Side-chain preferences of a nanobody modelled against a bacterial PIN domain

The target was a bacterial PIN domain nuclease, a component of a toxin-antitoxin system. Its site was formed mainly by helices, with adjoining loops and a little strand, and combined hydrophobic and charged side chains. All structures were computed, and each effect on binding came from a calculated assessment of the interface rather than an experiment.

Target sequence: MKLLLDTHALLWWLDGDERLPEPCRELIGGEGNIVLVSAASAWEITTKARLGKLPGAVAVAADFRKCLATQDFTPLAISLDHAVRAGNLPGPHRDPFDRMLIAQSQAEGVPLISNETLFDQYGIRRVW

Starting nanobody sequence: QLQLVESGGGLVQPGGSLRLSCEASGFSISRREMYWYRQAPGKQRELVAFIFNAFNIKYADSVKGRFTISRDNAKNTVYLQMNSLRPEDTAIYYCVTRKAGSPTSPDYWGKGTPVTVSS

Predicted starting complex, target first:
């Protein structure tokens, strides 16, 4: 199956962090599963690392493409349809990176691995 | 069927080096926890090295600075570079894998490769 990681799920996976629940780890590590990582997460990680807001992610930010390749993760580009959809999302959620992940989950028809319960209001398949 | 085949063991003098290889088949190592364990005669198995990815590598205190774990996903192979070998490193070395963060996932063990360090 295909699945999309939110930014924290990606970072917790790479760290082996227990905040990523076992069912999520089984999906991400599952043979034959296609694990998508959005360009939005690359943008968020590199931005926040540069601003000093994610010091543990500096190595990931330094070579994001190699990081994905060594995990056999598939990069997901941001399309115009994704961008229009993200901008038009209803409700008050303001984080542009989160809005993009929601929009991509909708457009690509894939579950989003995320602990953000606020995403449930958008009718996506959220897994946690 | 999951298989792990270790190679590269042998007899070496103290201070010498060996490179162990573990080739996996039936699964991809990319998203797996990969381990080297060793067992000396009359002793319990002990963890030697662990790799999940380039950002998550651990070593037993007794081998830090002397041993290096690495992997090559294209060859589906994990390596253990063992430098500055000592007689107390004499053991059978096992490659082990399991699914990340799954306590119910069975461990899969290779057959082991013997390493002897003696003058």
């Amino acid at each position: 199956m295909k699945l999309l990681l939110d930014t924290h799920a990606l970072l917790w996976w790479l760290d082996g962090d227990e905040r990523l629940p076992e069912p999520c780890r089984e999906l991400i590590g599952g043979e034959g599963n296609i694990v998508l990582v959005s360009a939005a997460s690359a943008w968020e990680i590199t931005t926040k690392a540069r601003l000093g807001k994610l010091p543990g992610a500096v190595a990931v930010a330094a070579d994001f493409r190699k990081c994905l390749a060594t995990q056999d993760f598939t990069p997901l580009a941001i399309s115009l349809d994704h961008a229009v959809r993200a901008g038009n999302l209803p409700g008050p959620h303001r984080d542009p990176f989160d809005r993009m992940l929601i929009a991509q989950s909708q457009a690509e028809g894939v579950p989003l691995i995320s602990n953000e319960t606020l995403f449930d209001q958008y009718g996506i398949r959220r897994v946690w | 069927q999951l298989q792990l085949v270790e190679s590269g063991g042998g007899l070496v003098q103290p201070g010498g080096s060996l490179r162990l290889s573990c080739e996996a088949s039936g699964f991809s190592i990319s998203r797996r926890e990969m381990y080297w364990y060793r067992q000396a005669p009359g002793k319990q198995r002990e963890l030697v090295a662990f790799i999940f990815n380039a950002f998550n590598i651990k070593y037993a205190d007794s081998v830090k600075g002397r041993f290096t774990i690495s992997r090559d996903n294209a060859k589906n192979t994990v390596y253990l570079q063992m430098n500055s070998l000592r007689p107390e490193d004499t053991a059978i070395y096992y490659c082990v894998t399991r699914k990340a963060g799954s306590p119910t996932s069975p461990d899969y063990w290779g057959k082991g490769t013997p390493v002897t360090v003696s003058s």

Residues are numbered sequentially along each chain, without an antibody numbering scheme. Each mutant was made from, and compared with, the best design so far, termed the reference.

1. F52G removed the CDR2 aromatic ring that rested against target Trp13. The predicted effect was highly unfavorable for binding, and the starting design remained the reference. The mutant could not be placed reliably on the target, suggesting that the ring helped to seat the nanobody.

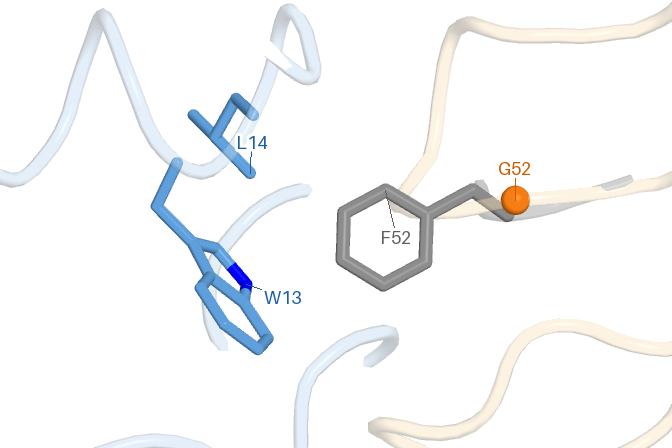
F52G beside target Trp13 and Leu14, with the old side chain in gray, the new one in orange and target residues in blue. Only one of the repeated predictions is pictured each time, with dashes for its possible hydrogen bonds; the text follows the consensus of the predictions, so the two can differ.

2. N56V replaced a CDR2 asparagine that was hydrogen-bonded to the backbone of target Asp15. The computed consequence for complex formation was a loss, and the mutation was dropped. Valine lay against Asp15, but its side chain cannot form hydrogen bonds, and its packing apparently fell short of compensating.

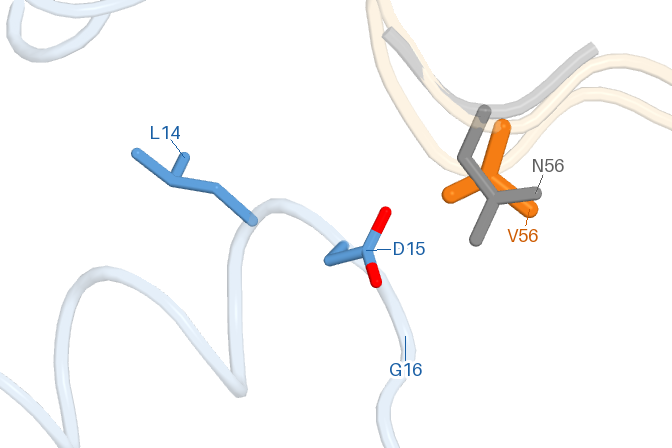
N56V with target Leu14, Asp15 and Gly16.

3. P103G exchanged a CDR3 proline that only grazed target Glu22. With this mutation, the nanobody was predicted to grip the target about as well as before, and the reference was unchanged. The glycine backbone formed a hydrogen bond to Glu22, a benefit perhaps offset by greater loop flexibility.

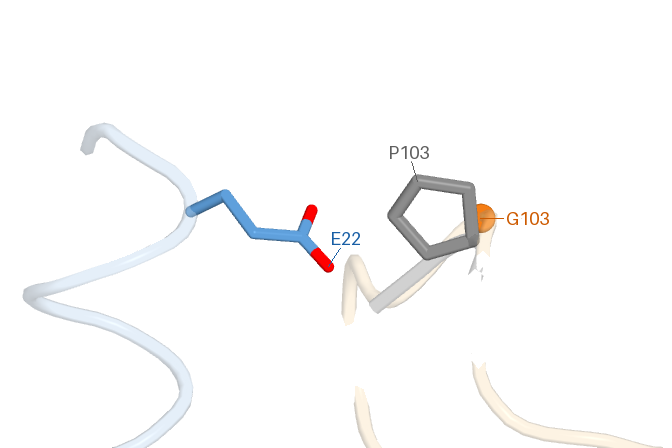
P103G with target Glu22.

4. R31S shortened a CDR1 arginine that lay against target Trp13, Gly29, Val35 and Phe73 and hydrogen-bonded to the backbone of Ile28, Asn33, Gln71 and Asp72. This appeared to leave the modelled affinity far lower, and arginine was kept. No dependable binding arrangement emerged, probably because serine was too short to span these contacts.

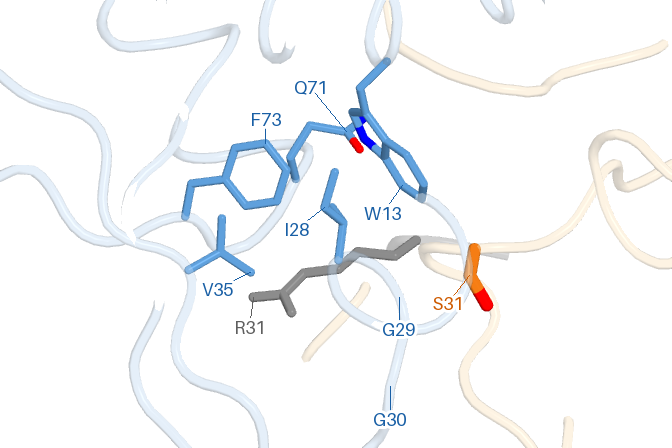
R31S amid target Trp13, Ile28, Gly29, Val35, Gln71 and Phe73.

5. P103R placed a long, positive side chain where proline had made only marginal contact with target Glu22. The effect was predicted to be favorable for binding, and this mutant became the reference. Arg103 bonded to Glu22 through its backbone and packed against target Arg25, despite their like charges. Elsewhere, binder Arg32 gained a salt bridge to target Glu31, binder Ala100 traded target Trp13 for Gly29, and framework Arg71 lost its bond to the backbone of target Thr70. Since glycine had also bonded to Glu22 without benefit, the added packing or these wider adjustments were the likelier cause.

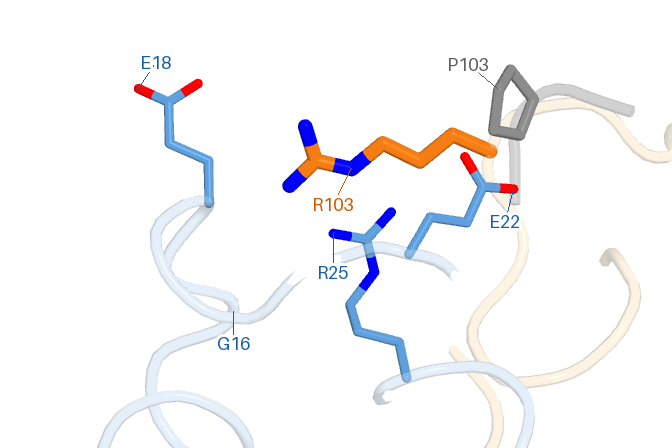
P103R with target Gly16, Glu18, Glu22 and Arg25.

6. F52T put a small, branched residue in place of the ring, which in the new reference touched both Trp13 and Leu14 of the target. A loss in complex formation was predicted, so Phe52 stayed. Threonine merely brushed target Gln71. Taken with F52G, this suggested a need for a large hydrophobic surface here.

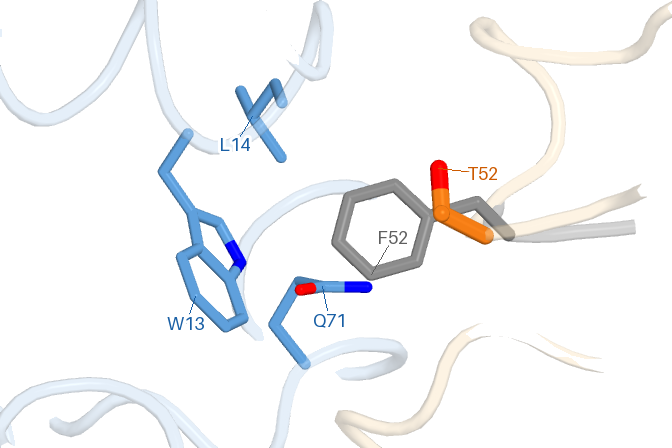
F52T near target Trp13, Leu14 and Gln71.

7. R31K preserved the positive charge of the arginine that reached the target backbone at Ile28, Asn33, Gln71 and Asp72. The modelled grip on the target was much weaker, and the mutant was set aside. Lysine packed against target Trp13, Gly29, Gln71 and Phe73, but retained only the bond to Ile28. Binder Ser30 gained a hydrogen bond to target Asp72, while binder Arg32 lost its salt bridge. Charge alone seemed insufficient, presumably because a single amine cannot reproduce the spread of hydrogen-bond donors in arginine's flat guanidinium group.

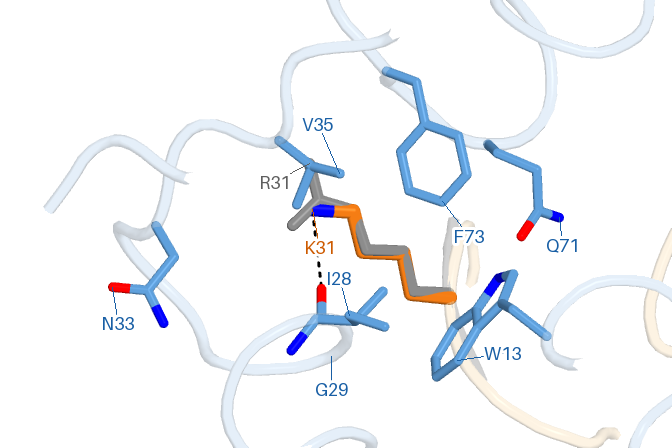
R31K amid target Trp13, Ile28, Gly29, Asn33, Gln71 and Phe73.

8. N56I substituted isoleucine for the asparagine bonded to the backbone of target Asp15. Predicted affinity seemed to stay about where it was, and Asn56 was retained. Like valine, isoleucine packed against Asp15. Its larger surface may have better repaid the missing hydrogen bond, although the two mutations were tested on different references.

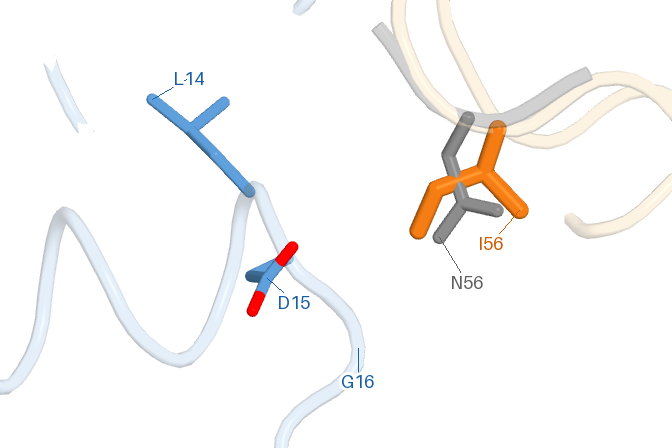
N56I with target Leu14, Asp15 and Gly16.

9. F55G deleted the CDR2 ring that covered target Ala59, Val60 and Cys67. The computed effect was unfavorable for binding, and the reference stood. Glycine made no persistent contact with the target, so the likely cost was the loss of packing on this nonpolar, helical patch.

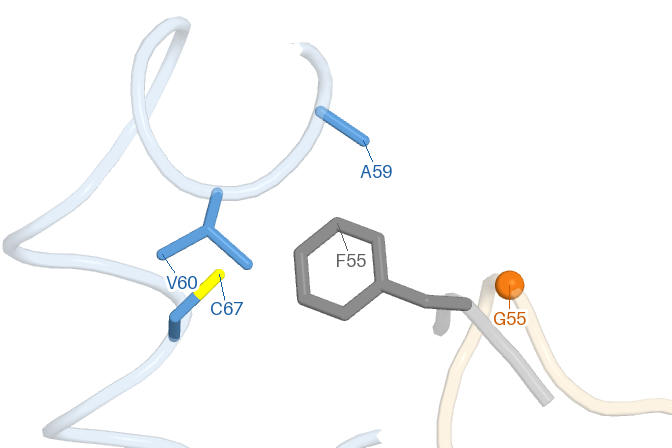
F55G beside target Ala59, Val60 and Cys67.

10. R31T introduced threonine where arginine lay among target Trp13, Gly29, Val35 and Phe73 and bonded to the surrounding backbone. For complex formation, the predicted result was a large loss, and the mutation was discarded. As with serine, no reliable complex was obtained, consistent with a short hydroxyl side chain lacking the necessary reach.

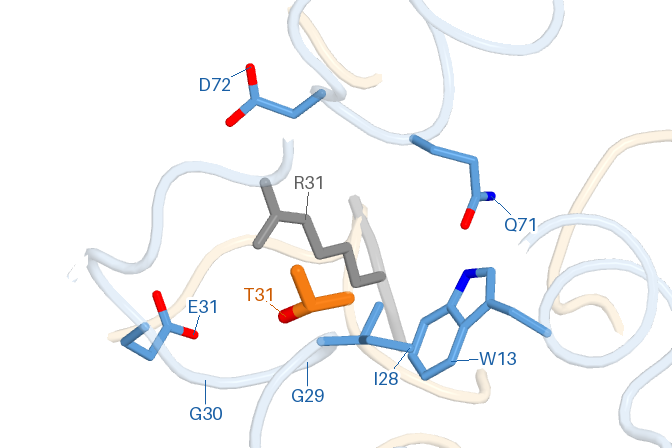
R31T, overlaid on the reference pose, with target Trp13, Ile28, Gly29, Gln71 and Asp72.

11. G101E added an acidic side chain to a CDR3 glycine whose backbone was hydrogen-bonded to target Arg25. This nanobody was predicted to hold the target less well, so glycine remained. Glu101 lay against target Glu26, and the bond to Arg25 disappeared. Binder Phe52 also lost contact with target Leu14, and binder Asn56 its bond to target Asp15. Repulsion between the glutamates, or simply the added bulk, may have disturbed the fit as far away as CDR2.

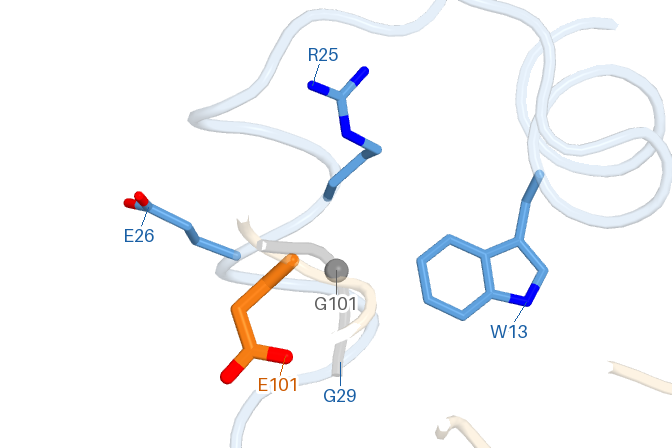
G101E with target Trp13, Arg25, Glu26 and Gly29.

12. R31E reversed the charge of the arginine that packed beside target Trp13 and Phe73 and bonded to nearby backbone. The calculations indicated a far lower affinity, and the reference was kept. The mutant had no trustworthy placement on the target. A carboxylate accepts hydrogen bonds rather than donating them, and was probably ill suited to facing backbone carbonyl oxygens.

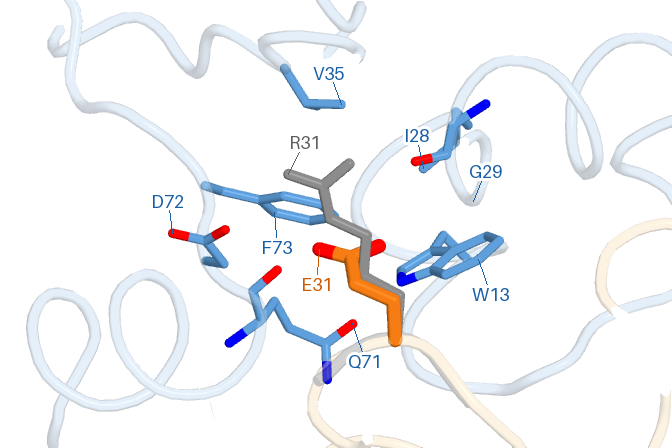
R31E, overlaid on the reference pose, with target Trp13, Ile28, Val35, Gln71, Asp72 and Phe73.

13. F55I exchanged the ring on target Ala59, Val60 and Cys67 for a smaller, branched hydrocarbon. The modelled effect was favorable for binding, and the mutation joined P103R in the reference. Ile55 itself packed only against Ala59, but target Gln71 gained hydrogen bonds with the backbone of binder Ser30 and Phe52, as well as contact with binder Asn53. The salt bridge from binder Arg32 to target Glu31 was lost. Isoleucine may have let the loops settle closer to Gln71 while preserving a hydrophobic contact that glycine could not supply.

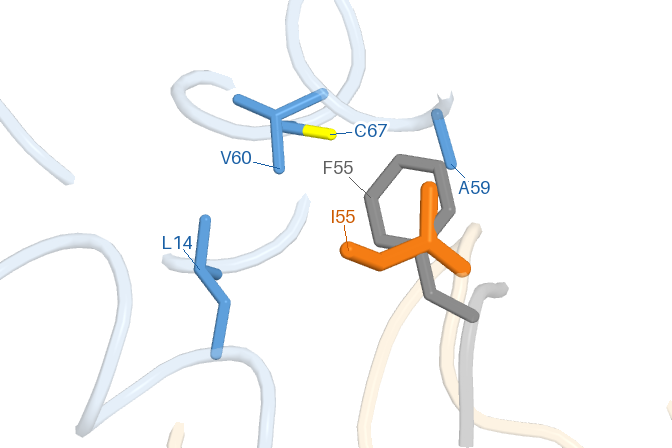
F55I beside target Leu14, Ala59, Val60 and Cys67.

14. N53S shortened a CDR2 asparagine that bonded to the backbone of target Leu14 and touched both Leu14 and Gln71. The computed consequence was a gain in complex formation, and this mutant became the reference. Serine kept the bond and the packing at Leu14 but gave up Gln71. Binder Ala54 now met target Cys67, and binder Ile55 reached target Asp15 and Val60, although binder Asn56 lost a bond to the Leu14 backbone. The smaller residue plausibly allowed its neighbors to pack more closely.

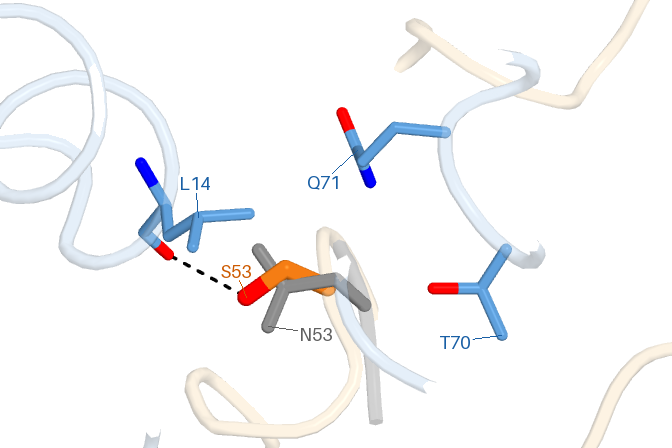
N53S with target Leu14, Thr70 and Gln71.

15. R31N placed a short, neutral amide where arginine contacted target Trp13, Gly29, Val35 and Phe73 and the adjacent backbone. The nanobody was predicted to grip the target far less well, and the mutation was not adopted. Asn31 touched Trp13 and Gly29 and hydrogen-bonded to target Gln71, but the nanobody shifted, and its Phe52 lost contacts with target Leu14 and Gln71. Hydrogen-bond donation apparently did not suffice without arginine's length and geometry.

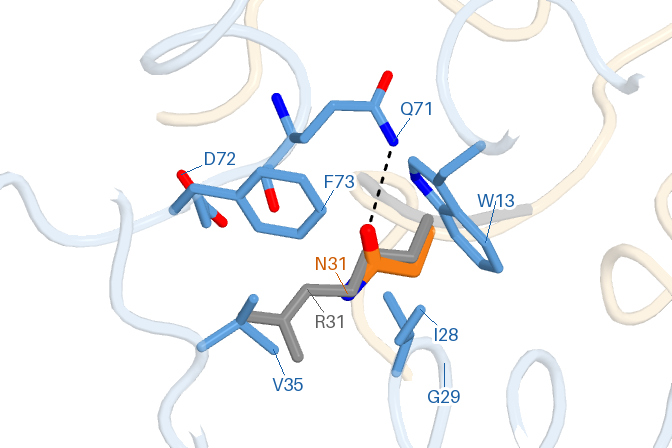
R31N amid target Trp13, Ile28, Gly29, Val35, Gln71 and Phe73.

The best design overall carried N53S, F55I and P103R. It was predicted to bind far better than the starting nanobody, and its interface was modelled with confidence.

Final nanobody sequence: QLQLVESGGGLVQPGGSLRLSCEASGFSISRREMYWYRQAPGKQRELVAFIFSAINIKYADSVKGRFTISRDNAKNTVYLQMNSLRPEDTAIYYCVTRKAGSRTSPDYWGKGTPVTVSS

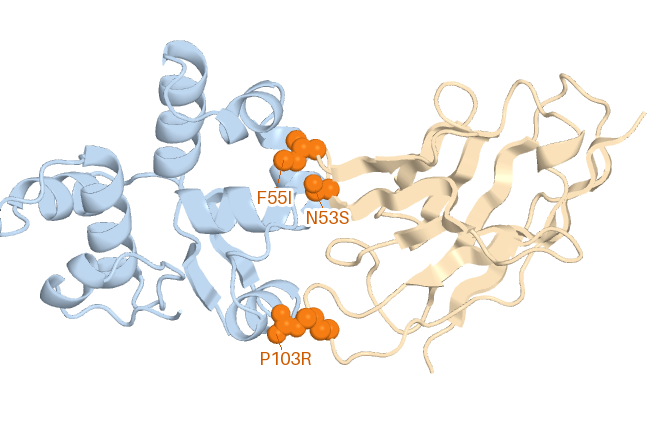
The whole final complex, with the target in pale blue, the nanobody in pale orange and the side chains changed by N53S, F55I and P103R as orange spheres.

Above all, the predictions favored arginine at binder position 31, where it combined packing around target Trp13, Val35 and Phe73 with hydrogen bonds to the target backbone. In CDR2, they favored a large hydrophobic ring at position 52 against target Trp13 and Leu14, a small hydrogen-bonding residue at 53, and a medium-sized aliphatic residue at 55 beside target Ala59 and Val60. Position 56 accepted asparagine or isoleucine. In CDR3, arginine was preferred at 103, although it had no steady target contact in the final model and may have acted indirectly. Further hydrogen bonds, untested by mutation, linked binder Ser28 to target Glu31, binder Ser30 to target Gln71, and framework Arg71 and Asn73 to target Thr70. The predictions argued against replacing Arg31, even with lysine, and against small residues at 52, glycine at 55, valine at 56 and glutamate at 101, next to target Glu26.